The target is a eukaryotic yippee-like protein, and the binder is a nanobody directed at a site made of loops, flanked by helices and a little strand. All structures and binding effects described here come from computation, and none has been measured.

Target sequence: LVCLPTFHSYLPRSHRTYSCVHCRAHLARHEELISKSFQGSHGRAYLFNSVVNVGCGPAEQRLLLTGLHSVADIFCESCKTTLGWKYEQAFESSQKYKEGKFIIEMSHMVKENGWD

Starting nanobody: QVQLQESGGGLVQAGGSLRLSCTTSGFTSNPYAISWFRQAPGEEREFVGAIGSIGGYTDYADSVEGRFTISRDNAKNTFYLQMNSLKTEDTAVYYCARSLDDNLLSEYERFYDVWGQGTQVTVSS

Numbering runs sequentially along each chain, with no antibody scheme. The site includes the target's loop from Leu33 to Gln39, along with Arg44 and the helical residues Glu31, Gln95 and Tyr97. The starting nanobody, our first working design, meets it mainly through CDR3 and CDR2.

What happens to affinity when S106D replaces the CDR3 serine that lies against the target's Ile34 and hydrogen-bonds to its backbone? Predicted affinity falls, and the mutant has no reliable placement on the target. A larger, charged side chain probably fits poorly so close to a hydrophobic residue.

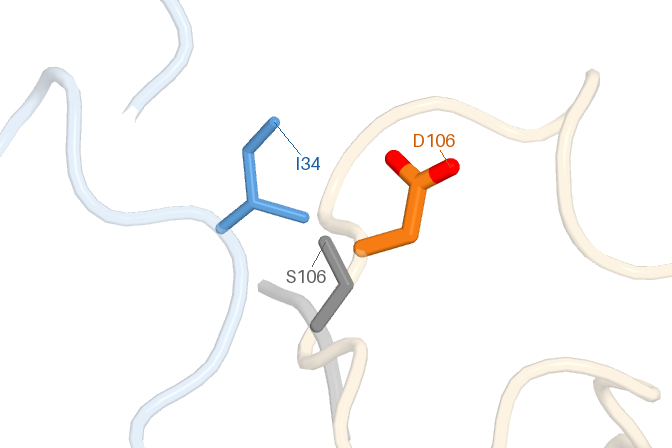
S106D is overlaid on the working design's pose beside Ile34, with the old side chain gray, the new one orange and the target blue. These views use one predicted model apiece and draw its polar contacts as dashes; only those that persist from model to model count as bonds in the text.

The binder's Leu104 rests against the target's Tyr97. Should L104H be considered a downgrade? Yes, a predicted downgrade, with the bound arrangement left uncertain. Histidine is more polar than leucine and may cover the tyrosine ring less well.

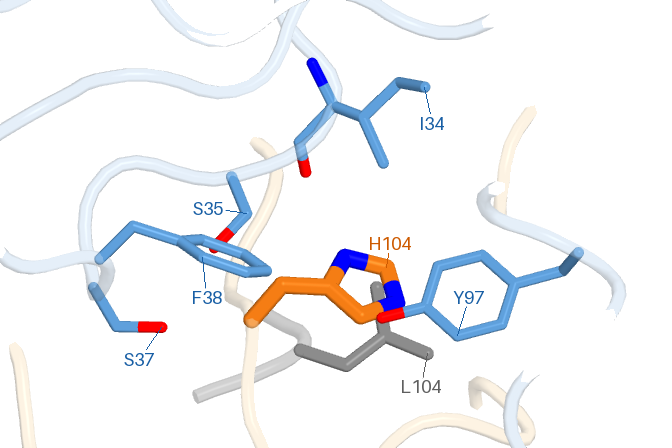
L104H is shown with the target's Ile34, Phe38 and Tyr97.

In CDR2, Tyr57 leans on the target's Ser37 and Arg44, while Phe111 in CDR3 meets the target's Ile34 and Tyr97. Is the binder improved by Y57T+F111D? It appears not; predicted binding worsens, and no convincing complex emerges. Putting a charge against hydrophobic surface is a plausible cause, but either replacement could be responsible.

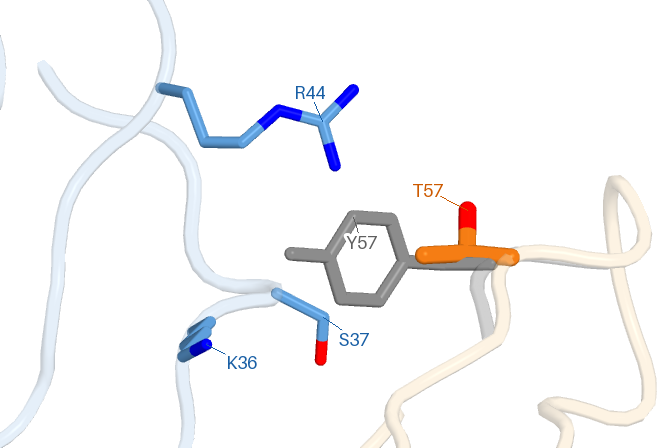
Y57T is overlaid on the working design's pose near the target's Lys36, Ser37 and Arg44.

The binder's Asn103 makes backbone hydrogen bonds with the target's Ser35 and Ser37, and nestles against Ser37 and Phe38. What is the verdict on N103Y+F111V, which also removes the ring facing Ile34 and Tyr97? Detrimental, by prediction, with no dependable binding mode. Tyrosine may crowd the target's loop, valine may cover too little, or both.

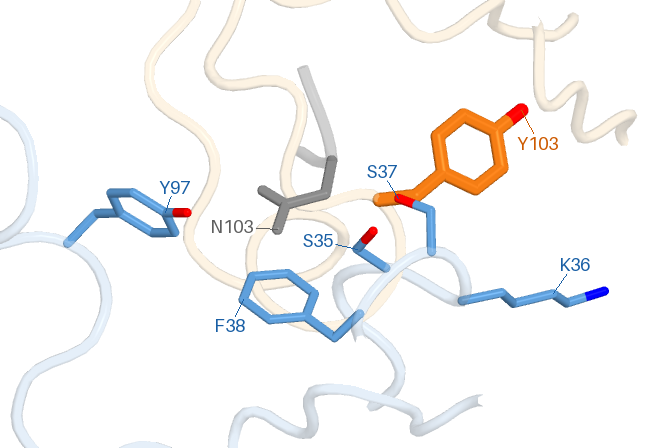
N103Y is overlaid on the working design's pose among the target's Ser35, Ser37 and Phe38.

Asp101 in CDR3 hydrogen-bonds to the target's Gln95 and Tyr97 and presses against the latter. Does Y57N+D101Y, which also takes away the ring beside Ser37 and Arg44, weaken binding? Yes, it is predicted to, and the mutant's placement is uncertain. A bulky tyrosine probably cannot reproduce the aspartate's bonds, though the two replacements are not separated here.

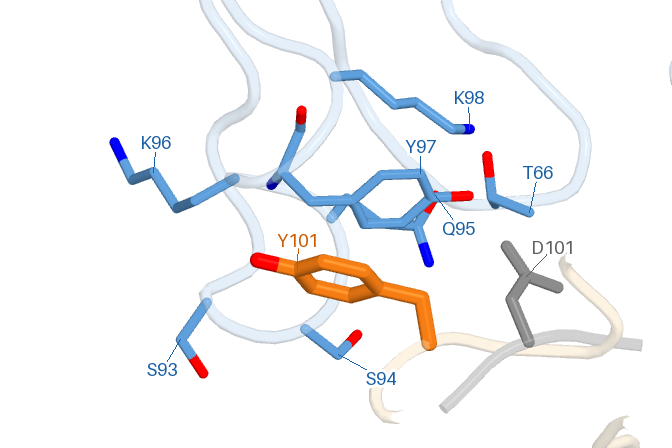
D101Y is overlaid on the working design's pose near the target's Gln95, Tyr97 and Lys98.

The binder's Arg110 only grazes the target's Asn49. What happens to affinity when Y57L+R110L replaces both it and the tyrosine lying on Ser37 and Arg44? Predicted affinity holds about steady, and the working design stays as it is. Leu57 just brushes Ser37, Leu110 finds no lasting partner, and the binder's Asp59 stops packing against the target's Lys36. Neither old side chain seems essential, unless their effects cancel.

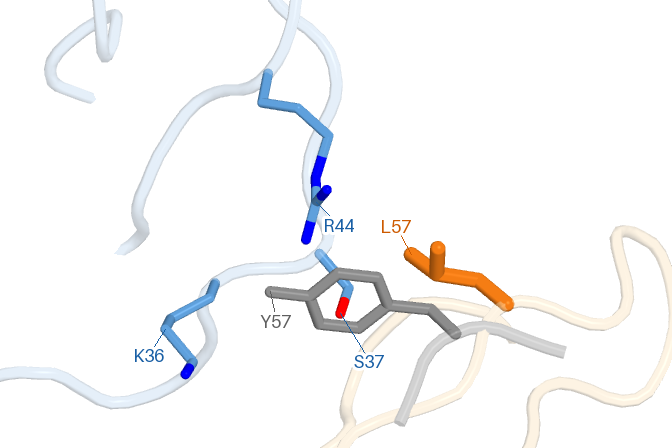
Y57L is shown with the target's Lys36, Ser37 and Arg44.

Y57L+F111I repeats that leucine beside Ser37 and Arg44, this time also replacing the phenylalanine on the target's Ile34 and Tyr97. Should we count it a downgrade? Yes, a computed one, without a trustworthy bound structure. Since Y57L is tolerated in the previous pairing, suspicion falls on isoleucine as a poor substitute for a flat ring.

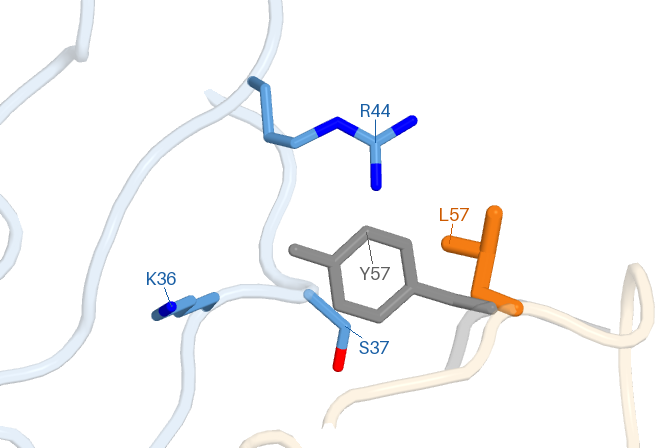
Y57L is overlaid on the working design's pose beside the target's Ser37 and Arg44.

Asp59 in CDR2 sits against the target's Lys36 and forms a salt bridge with it. Is the binder improved by D59W? It appears not; modelled binding worsens, and the complex becomes ill defined. Tryptophan cannot pair with the lysine's charge and adds considerable bulk, either of which could explain the loss.

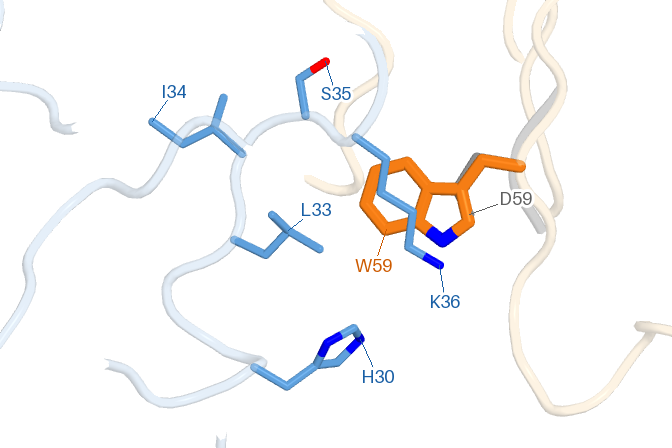
D59W is shown with the target's His30, Leu33 and Lys36.

The binder's Ser106 bonds to the backbone of the target's Ile34, and Phe111 covers Ile34 and Tyr97. What is the verdict on S106L+F111L? The prediction is unfavorable, and no clear docking is found. Leucine offers neither a hydroxyl nor a ring, and either absence may matter.

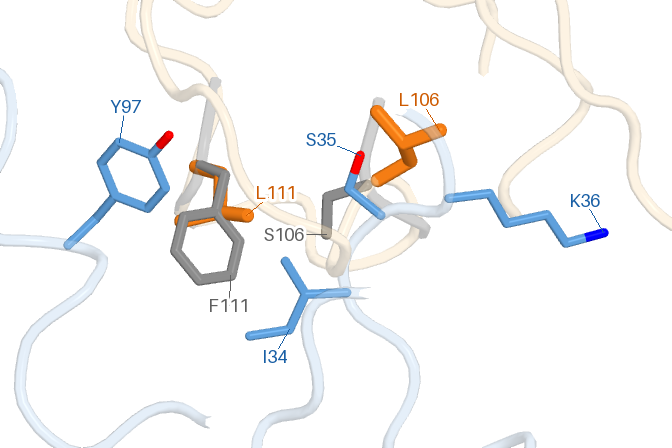
S106L+F111L is overlaid on the working design's pose near the target's Ile34 and Tyr97.

Tyr108 in CDR3 hydrogen-bonds to the backbone of the target's Glu31. Does Y108S weaken binding? No, it is predicted to strengthen it, and this mutant becomes the working design. Ser108 makes no persistent contact, and the binder's Tyr57 no longer rests on Arg44, so the contacts do not explain the gain.

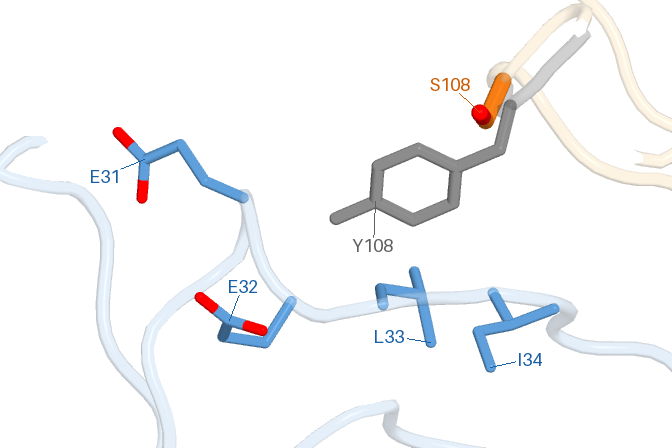
Y108S is shown with the target's Glu31, Glu32, Leu33 and Ile34.

The binder's Tyr57 now leans only on the target's Ser37, and Ser108 has no regular partner. What happens to affinity when Y57D+S108K is introduced? Predicted affinity rises, and both replacements are kept. Asp57 stays against Ser37 and gains a salt bridge with the target's Arg44, while Lys108 restores a hydrogen bond to the Glu31 backbone. Each puts a complementary charge near a charged target residue, which may help, but neither can be credited alone.

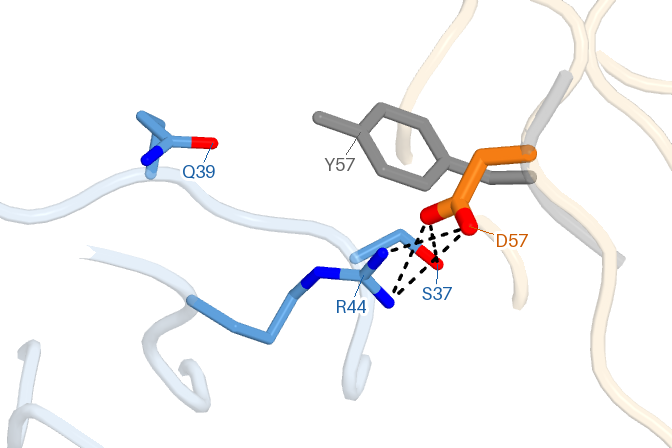
Y57D is shown with the target's Ser37, Gln39 and Arg44.

D101S shortens and neutralizes the binder residue that hydrogen-bonds to the target's Gln95 and Tyr97. Is this mutant a downgrade from the working design? Yes, and the predicted drop is large. Ser101 still touches Tyr97 but makes neither bond. The binder's Asn103 also loses its backbone bond to Ser35 and its packing against Ser37 and Phe38, which suggests that Asp101 both grips the target and holds the neighboring part of CDR3 in place.

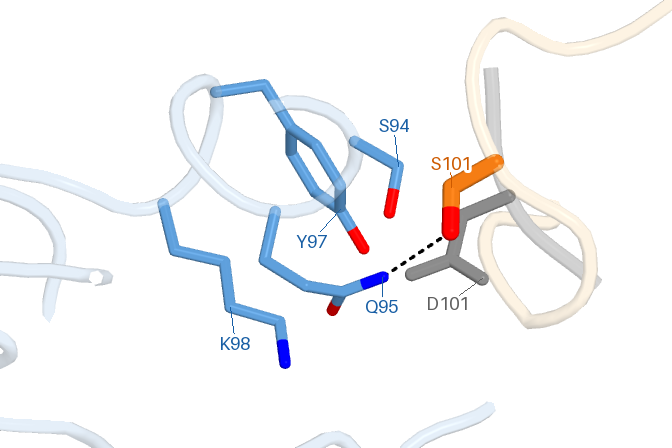
D101S is shown with the target's Ser94, Gln95, Tyr97 and Lys98.

The binder's Lys108 reaches the backbone of the target's Glu31, and Phe111 lies on Ile34. Is the binder improved by K108R+F111A? It appears not; predicted binding worsens sharply, with no credible placement. Arginine preserves the charge whereas alanine discards the whole ring, making F111A the likelier cause, although this pair cannot prove it.

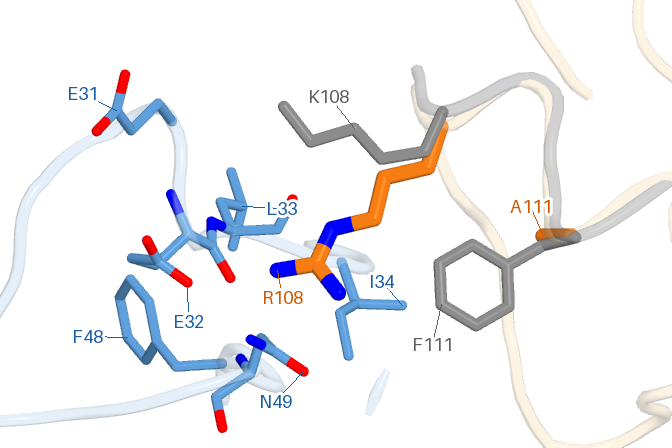
K108R+F111A is overlaid on the working design's pose near the target's Glu31, Ile34 and Asn49.

Leu100 in CDR3 only skims the target's Ser94 and Tyr97. What is the verdict on L100P? Beneficial, by prediction, so it joins the working design. Pro100 keeps just a glancing touch on Ser94, and no new contact accounts for the gain. Proline restricts the backbone and may steady the loop immediately before Asp101.

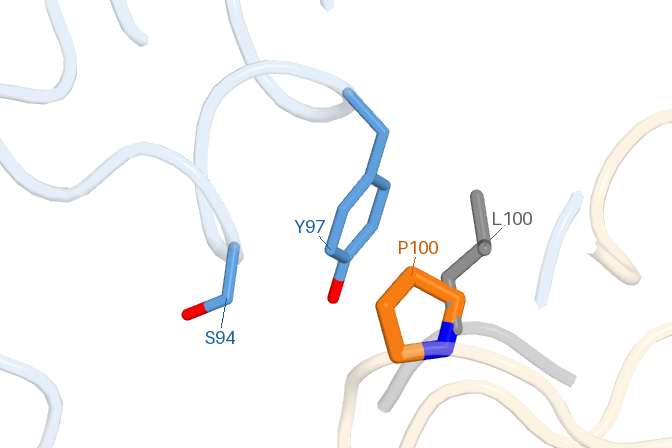
L100P is shown with the target's Ser94 and Tyr97.

Does F111I, changing only the binder's ring that lies on the target's Ile34, weaken binding? Yes, predicted binding falls steeply, and the mutant cannot be placed with confidence. Here position 111 is isolated. Isoleucine is hydrophobic too, so the ring's flat shape and reach probably matter more than greasiness alone.

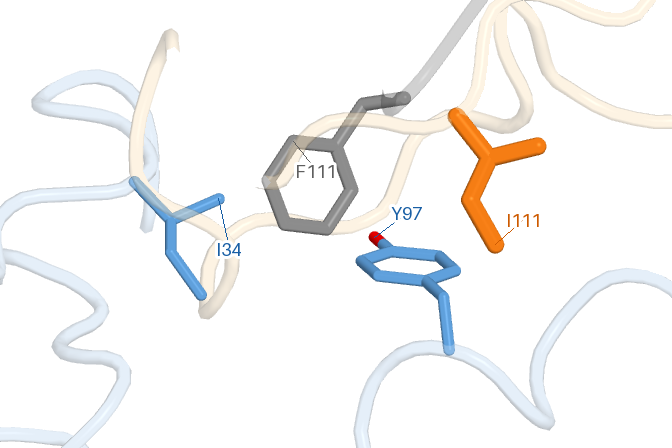
F111I is overlaid on the working design's pose beside the target's Ile34 and Tyr97.

Gly55 in CDR2 has no consistent contact with the target, while Phe111 still covers Ile34. What happens to affinity with G55R+F111Y? Computed affinity rises, and both replacements enter the working design. Arg55 hydrogen-bonds to the backbone of the target's Ser37, Tyr111 keeps a ring against Ile34, and the binder's Asn103 gains a hydrogen bond to the target's Tyr97. Adding polar bonds while preserving aromatic packing is a likely explanation, though each replacement's share is unknown.

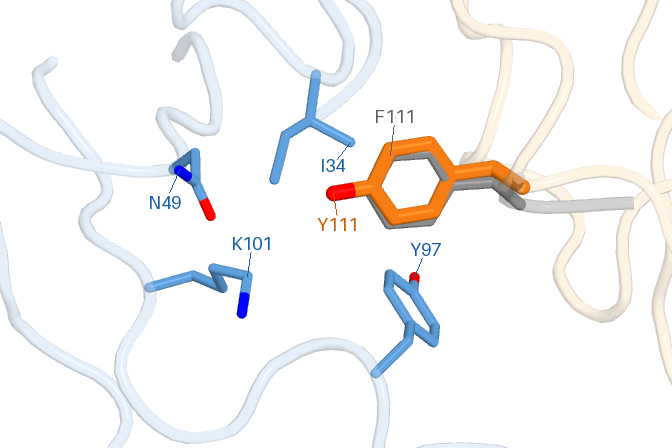
F111Y is shown with the target's Ile34, Asn49, Tyr97 and Lys101.

The binder's Leu105 makes a backbone hydrogen bond with the target's Ser35 and sits against Ser37. Should L105I be considered a downgrade? Yes, the prediction is worse, and leucine stays. Ile105 keeps both contacts, but the binder's Asp57 loses its salt bridge with Arg44 and a hydrogen bond to Ser37. Branching closer to the backbone may shift how CDR2 meets the target's loop.

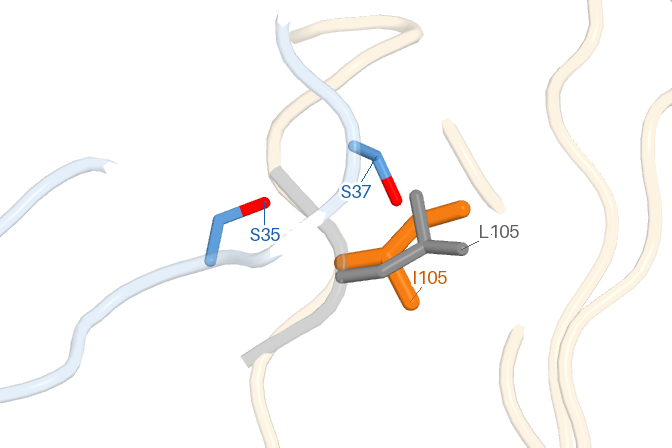
L105I is shown with the target's Ser35 and Ser37.

The best design overall carries G55R+Y57D+L100P+Y108K+F111Y. It is predicted to bind far better than the start, and its interface is modelled with confidence.

Its sequence is: QVQLQESGGGLVQAGGSLRLSCTTSGFTSNPYAISWFRQAPGEEREFVGAIGSIRGDTDYADSVEGRFTISRDNAKNTFYLQMNSLKTEDTAVYYCARSPDDNLLSEKERYYDVWGQGTQVTVSS

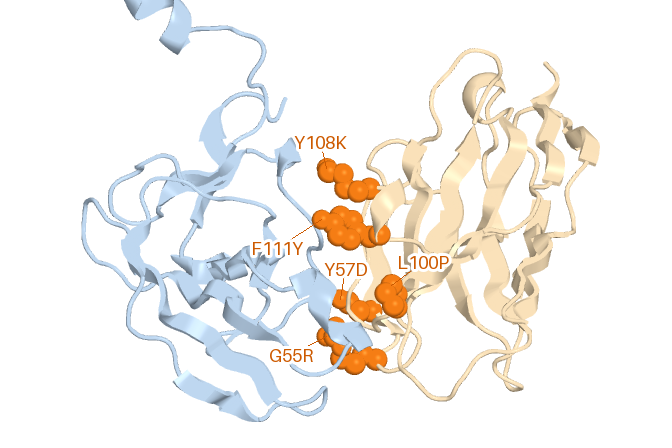
The whole final complex has the target in pale blue and the binder in pale orange, with side chains that differ from the start as orange spheres.

Against this target, the predictions favor a CDR3 that spans the loop from Ile34 to Phe38 and the helix bearing Tyr97. On the binder, that means Asp101 to bond with Gln95 and Tyr97, Asn103 to fit along the loop, leucines at 104 and 105, and a small, hydrogen-bonding serine at 106. Position 111 wants an aromatic ring, phenylalanine or tyrosine, against the target's Ile34.

Around that core, they favor proline at binder position 100 and serine over tyrosine at 108, with lysine there in the best design. Lys108 near the target's Glu31, Asp57 facing Arg44 and Arg55 reaching Ser37 are each supported only as part of a pair. Asp59 is better kept than exchanged for tryptophan. Above all, the predictions argue against giving up the carboxylate at 101 or the ring at 111, and they also discourage histidine at 104, isoleucine at 105 and aspartate at 106.